A methionine on one helix of the target, an Acb2/Tad1 hairpin domain-containing protein, lay among hydrophobic neighbours in a site bordered by lysines, arginines and glutamates. The binder was an 89-residue helical minibinder. All structures and effects reported here came from computational prediction, not measurement, and real binding may differ.

Target sequence: MENQHKKIKGYRDLSQAEIDAMNEAKALAENVGSLVEKLQGQDGLDQRWIATAKTDLQKGFMSLIRGIAQPTTF

Starting binder sequence: SPLNPEEEAEMARVEEQIHQLKKFIMFNAFKIHGEDAEIAEALSEEGFDLLTEATEEPSKENLRKLIDIRDRLREHVDYLKEKIRRAAQ

Structure prediction before any mutation:
Amino acid sequence: MENQHKKIKGYRDLSQAEIDAMNEAKALAENVGSLVEKLQGQDGLDQRWIATAKTDLQKGFMSLIRGIAQPTTF
Amino acid sequence: SPLNPEEEAEMARVEEQIHQLKKFIMFNAFKIHGEDAEIAEALSEEGFDLLTEATEEPSKENLRKLIDIRDRLREHVDYLKEKIRRAAQ
């Protein structure tokens, strides 16, 4: 007897190690986001580079988390 | 064309909304699969490109583009939220 949604392309269970890595990556992403927001509120900093960094950092974390959560294929 | 202060504030709000919509995708990546994930990735990459462009040139045209991608991201995120909610039943 087979569960049909287990066979859907890109769907998989995460191991405990992967869950832990995902949670660690999410916590780090939250901390980095908070730092960027704090720096965005500070006079005397180069706000163009900070905005660029915000975009690049989020893109990087999205790639990292996607790598941890990589879907399986059947 | 340069932005007035109200448009600058709107751009900042729209940019933050884009980041928050992408955060939802990022934090739920393991629940998003197949074509849904492909669409989320394409919208996210377009969003990053437009955020970069708006940072380099904060113009009325770039504000309009940010609003458009924000709306398209929101539509897909709303769809993903409902799909994830239904899968949890």
């Amino acid at each position: 007897m087979e569960n049909q949604h287990k066979k859907i392309k890109g769907y998989r269970d995460l191991s405990q190690a992967e869950i832990d890595a995902m949670n660690e990556a999410k916590a780090l992403a939250e901390n980095v986001g908070s730092l960027v927001e704090k720096l965005q509120g500070q006079d005397g900093l180069d706000q163009r580079w900070i905005a660029t960094a915000k975009t690049d950092l989020q893109k990087g974390f999205m790639s990292l988390i996607r790598g941890i959560a990589q879907p399986t294929t059947f | 064309s340069p932005l007035n202060p109200e448009e600058e504030a709107e751009m900042a709000r729209v940019e933050e909304q884009i980041h928050q919509l992408k955060k939802f995708i990022m934090f739920n990546a393991f629940k998003i699969h197949g074509e849904d994930a492909e669409i989320a990735e394409a919208l996210s990459e377009e969003g990053f490109d437009l955020l970069t462009e708006a940072t380099e040139e904060p113009s009325k045209e770039n504000l309009r583009k940010l609003i458009d991608i924000r709306d398209r991201l929101r539509e897909h995120v709303d769809y993903l939220k409902e799909k994830i909610r239904r899968a949890a039943q």

That methionine, target Met62, touched Lys22 and Met26 on binder helix 1 and Ser44 and Phe48 on helix 2. Around them, binder Glu16, Lys23 and Glu41 formed salt bridges with target Lys54, Glu30 and Arg66, respectively. Every mutation was made in the binder, and each design was compared with its parent, the best design up to that point.

Mutating Phe48 to Val in helix 2 sharply reduced predicted binding. The phenylalanine had rested against target Thr55, Gln58, Lys59 and Met62, whereas the valine design gave no reliable complex. Valine was probably too short to span that stretch of helix.

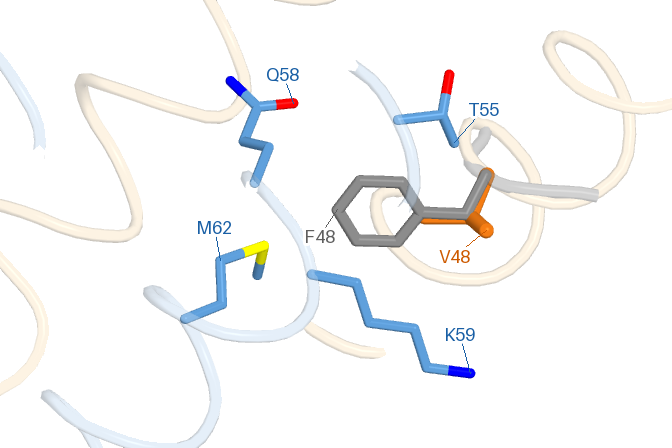
Phe48 to Val beside target Thr55, Gln58, Lys59 and Met62, with the old side chain in gray, the new one in orange and target residues in blue. Here and below, any dashes link polar atoms that lie close in one sampled model; the text follows the consensus of the predictions, so the two can differ.

Phe27 to Tyr in helix 1, together with Glu41 to Arg in helix 2, was predicted to be strongly deleterious. Phe27 had lain against target Lys26 and Glu30, and Glu41 had paired with target Arg66. The binder could no longer be placed with confidence. Repulsion between the arginines was plausible, but the added hydroxyl could also have contributed.

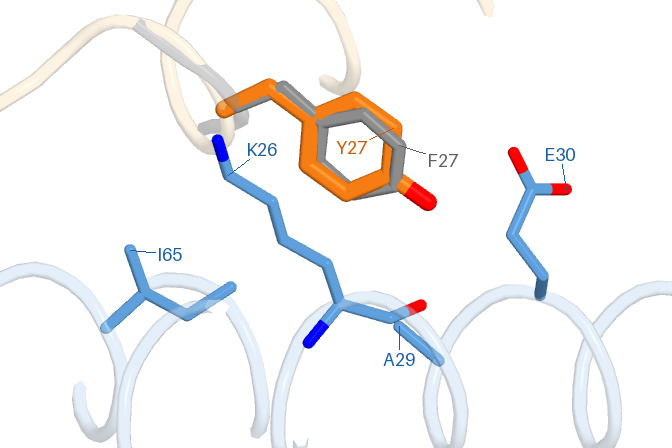
Phe27 to Tyr, laid onto the parent's pose, with target Lys26, Ala29, Glu30 and Ile65.

Predicted affinity fell steeply with Glu16 to Thr in helix 1 plus Phe48 to Leu, and the docking became uncertain. Threonine removed a charge close to target Glu37, but also the salt-bridge partner of target Lys54. Leucine kept position 48 hydrophobic while giving up the flat ring.

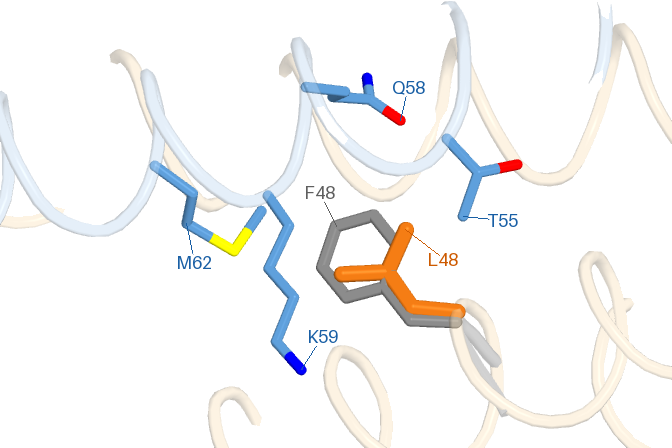
Phe48 to Leu, superposed on the parent's pose, with target Thr55, Gln58, Lys59 and Met62.

A design combining Phe30 to Ile in helix 1 with Phe48 to Ile had reduced predicted binding. Position 30 kept target Leu14 but lost Met22 and Ala69, while position 48 retained only target Lys59. A new hydrogen bond from binder Lys22 to target Gln58 apparently did not make up for the thinner packing.

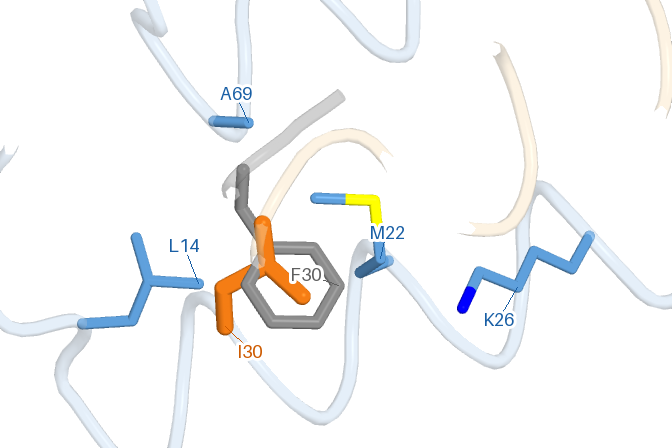
Phe30 to Ile among target Leu14, Met22, Lys26 and Ala69.

Met26 to Asp in helix 1 and Glu56 to Gln in helix 2 together greatly reduced predicted binding. Met26 had nestled against target Phe61, Met62 and Ile65, whereas Glu56 only grazed target Arg48. No dependable complex emerged. A carboxylate facing that hydrophobic patch seemed the likelier cause, though it was not tested alone.

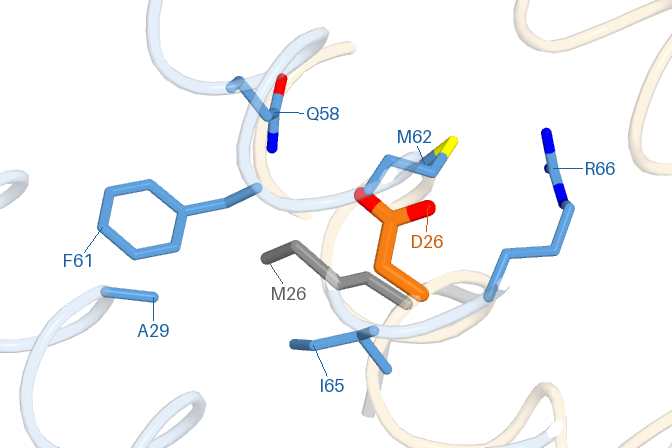
Met26 to Asp, overlaid on the parent's pose, with target residues including Phe61, Met62 and Ile65.

With Phe30 to Tyr and Glu41 to Leu, predicted affinity fell. Tyrosine still reached target Leu14 and Met22, but not Ala69. Leucine stayed against target Arg66 without the charge needed for a salt bridge. Either loss might have mattered.

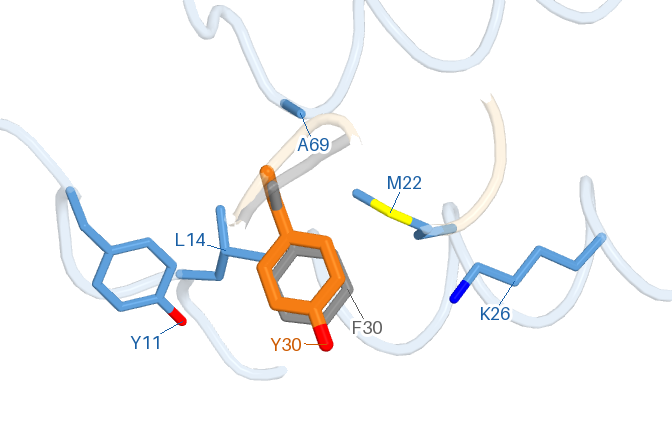
Phe30 to Tyr near target Tyr11, Leu14, Met22, Lys26 and Ala69.

His33 to Arg, in the loop after helix 1, paired with Glu41 to Lys, was predicted to be highly deleterious. His33 had only brushed target Gly10 and Arg12, and the new design had no well-defined placement. As with arginine at position 41, a positive charge facing target Arg66 may have been responsible, although again a second mutation was present.

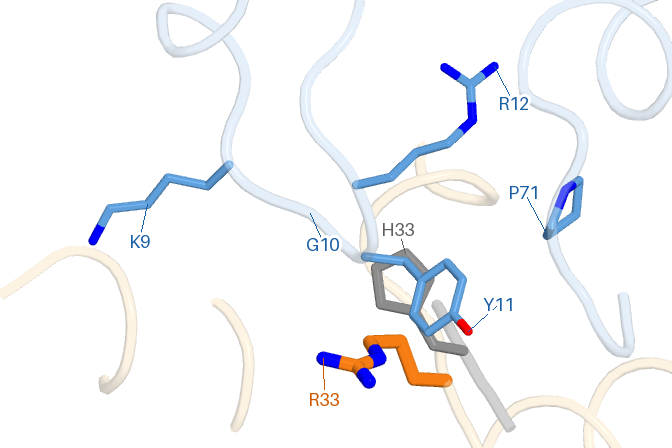
His33 to Arg beside target Lys9, Gly10, Tyr11, Arg12 and Pro71.

Combining Phe27 to Leu with Phe48 to Arg sharply lowered predicted affinity and left the binding mode unresolved. Two rings were removed at once, one from target Lys26 and Glu30 and the other from the surface around target Met62. The arginine may also have been repelled by target Lys59.

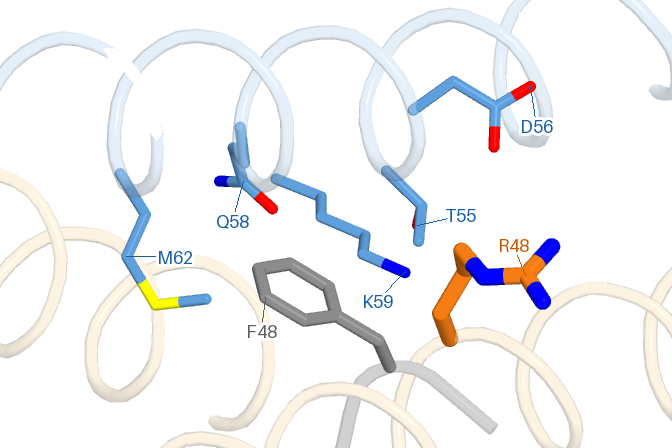
Phe48 to Arg with target Thr55, Asp56, Gln58, Lys59 and Met62.

Predicted binding was reduced by Thr55 to Leu in binder helix 2. The threonine had touched target Arg48, and the leucine met target Ala51 instead. A small polar side chain perhaps suited the arginine's surroundings better than a larger hydrophobic one.

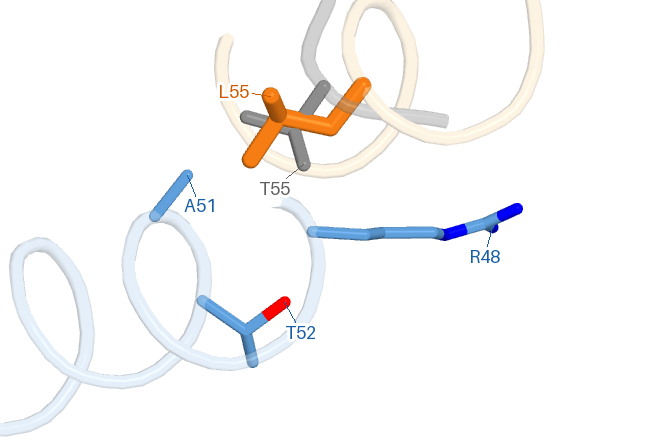
Binder Thr55 to Leu near target Arg48, Ala51 and Thr52.

Mutating Phe30 to Asp improved predicted binding, and this design became the parent. Of the ring's contacts with target Leu14, Met22 and Ala69, aspartate kept only Met22, so packing did not explain the gain. A negative charge near target Lys26, which neither isoleucine nor tyrosine had offered, may have helped, although no salt bridge was seen in this design.

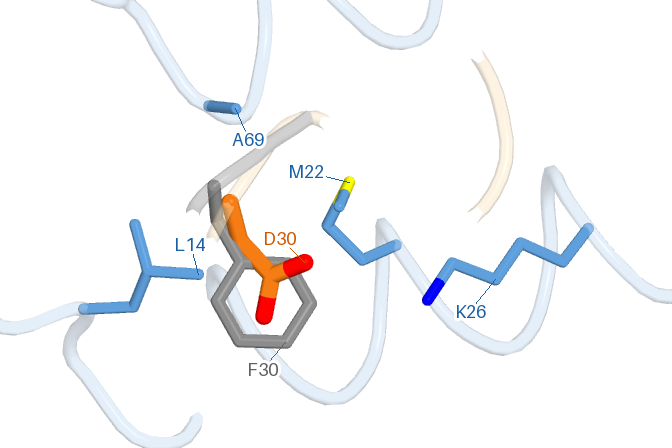
Phe30 to Asp among target Leu14, Met22, Lys26 and Ala69.

Met11 to Arg in helix 1 with Asp68 to Asn in helix 3 was predicted to be neutral. Neither position made a consistent contact with the target before or after, which fitted the result. The mutations were not kept.

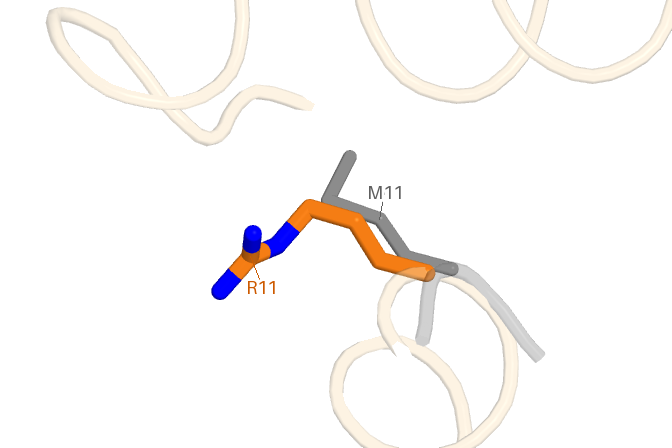
Met11 to Arg, with no target residue close enough to be drawn.

When Phe48 to Leu was made alone, predicted affinity fell steeply. In this parent the ring covered target Gln58, Lys59 and Met62, and with leucine no trustworthy complex was obtained. Hydrophobicity by itself thus appeared insufficient, suggesting that the ring's breadth and shape mattered.

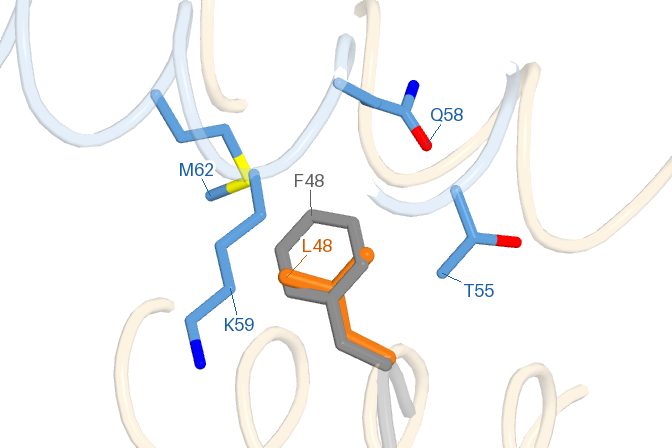
Phe48 to Leu beside target Thr55, Gln58, Lys59 and Met62.

Glu56 to Phe was predicted to be strongly deleterious. In the Asp30 parent, Glu56 made a backbone hydrogen bond with target Arg48, but the mutant could not be docked reliably. A backbone bond need not depend on the side chain, so the cause was unclear, though added bulk or lost attraction to the arginine was possible.

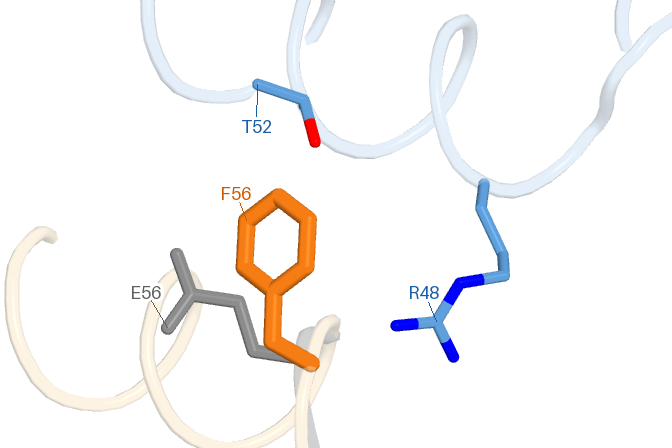
Glu56 to Phe, laid onto the parent's pose, with target Arg48 and Thr52.

Phe48 to Arg, this time by itself, greatly reduced predicted binding. No convincing arrangement of the two proteins remained. A flexible, positively charged side chain was presumably a poor substitute for a ring lying against target Met62 and the like-charged Lys59.

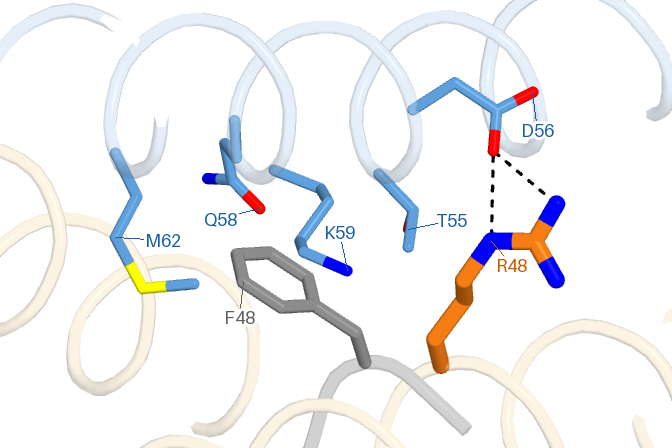
Phe48 to Arg near target Thr55, Asp56, Gln58, Lys59 and Met62.

Two helix 2 mutations, Glu41 to Ile and Glu45 to Asp, together lowered predicted affinity. Isoleucine touched target Arg66, as Glu41 did in this parent. The shorter Asp45 lost the salt bridge to target Lys59, and binder Lys22 also lost contact with target Met62. The share due to each mutation was unknown.

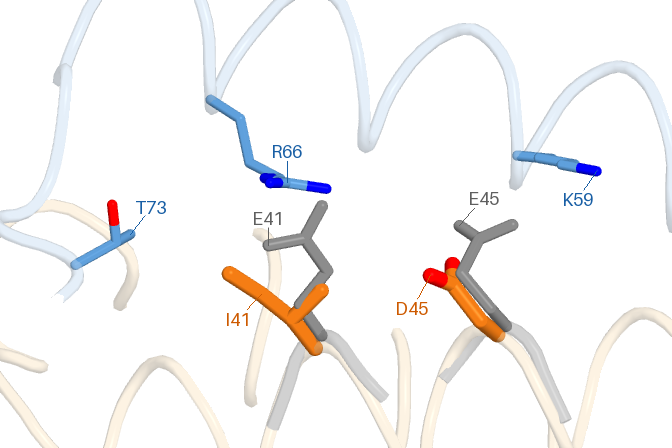
Glu41 to Ile and Glu45 to Asp with target Lys59, Arg66 and Thr73.

With Lys22 to Leu in helix 1 and Glu75 to Ala in helix 3, predicted affinity rose sharply, and both were carried forward. Leucine touched target Met62, as lysine had, while position 75 had no steady target contact in either form. Binder Ile25 now joined the packing on target Met62, and Asp30 formed a salt bridge with target Lys26. Binder Ser44 traded target Met62 for a hydrogen bond to Arg66, and binder Glu45 lost its bridge to target Lys59. A more hydrophobic setting for the methionine was a likely explanation, though an effect of Ala75 on the binder's fold could not be excluded.

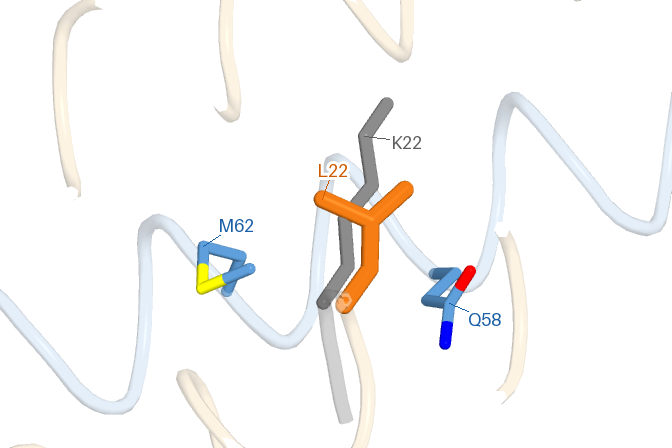
Lys22 to Leu beside target Gln58 and Met62.

Mutating Phe48 to Asn reduced predicted binding relative to the new parent. The small polar side chain kept target Lys59 but lost Gln58 and Met62. Binder Leu22 picked up target Gln58, and Ser44 returned from target Arg66 to Met62, while binder His19 lost its backbone hydrogen bond with target Gln58. These shifts apparently could not replace the ring.

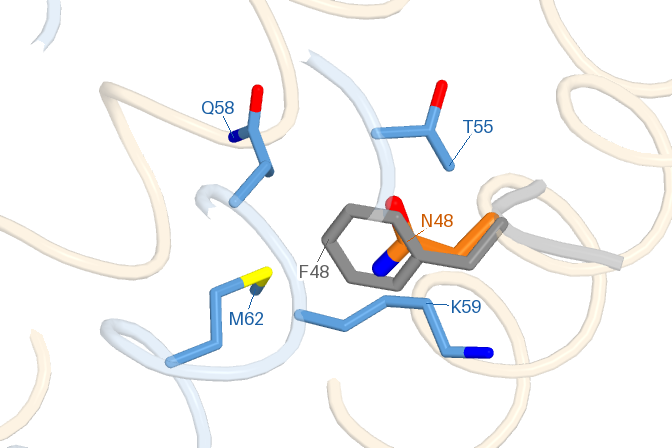
Phe48 to Asn with target Thr55, Gln58, Lys59 and Met62.

The best design overall carried Lys22 to Leu, Phe30 to Asp and Glu75 to Ala. Its predicted binding was greatly improved over the start, and its interface was modelled with confidence.

Final binder sequence: SPLNPEEEAEMARVEEQIHQLLKFIMFNADKIHGEDAEIAEALSEEGFDLLTEATEEPSKENLRKLIDIRDRLRAHVDYLKEKIRRAAQ

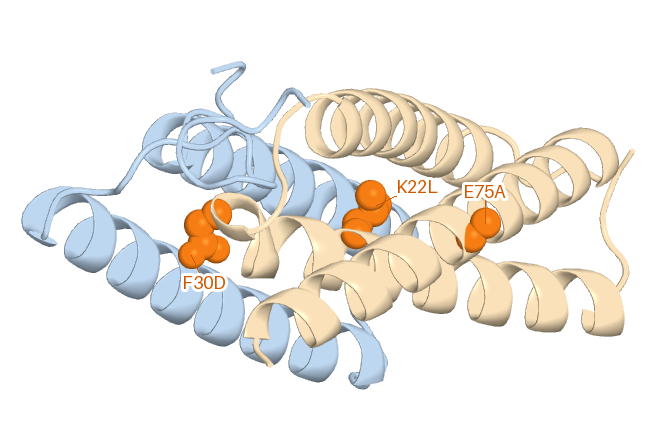
The whole final complex, with the target in pale blue, the binder in pale orange and side chains that differ from the start as orange spheres.

The predictions favored a hydrophobic cluster around target Met62, made of binder Leu22, Ile25, Met26 and Phe48. The evidence was firmest for the ring at position 48, since every replacement, whether aliphatic, polar or charged, came with reduced predicted binding. Around that cluster, the favored design used complementary polar groups: binder Asp30 met target Lys26, Lys23 met target Glu30 and Glu16 met target Lys54, while His19 and Ser44 hydrogen-bonded to target Gln58 and Arg66, respectively. It also kept Phe27 against target Lys26 and Glu30, and Glu41 beside target Arg66.

The predictions argued against bulky hydrophobic replacements for binder Thr55 and Glu56 near target Arg48. Less certainly, because those mutations came in pairs, they also disfavored a positive charge facing target Arg66 and an acidic side chain on the patch formed by target Phe61, Met62 and Ile65.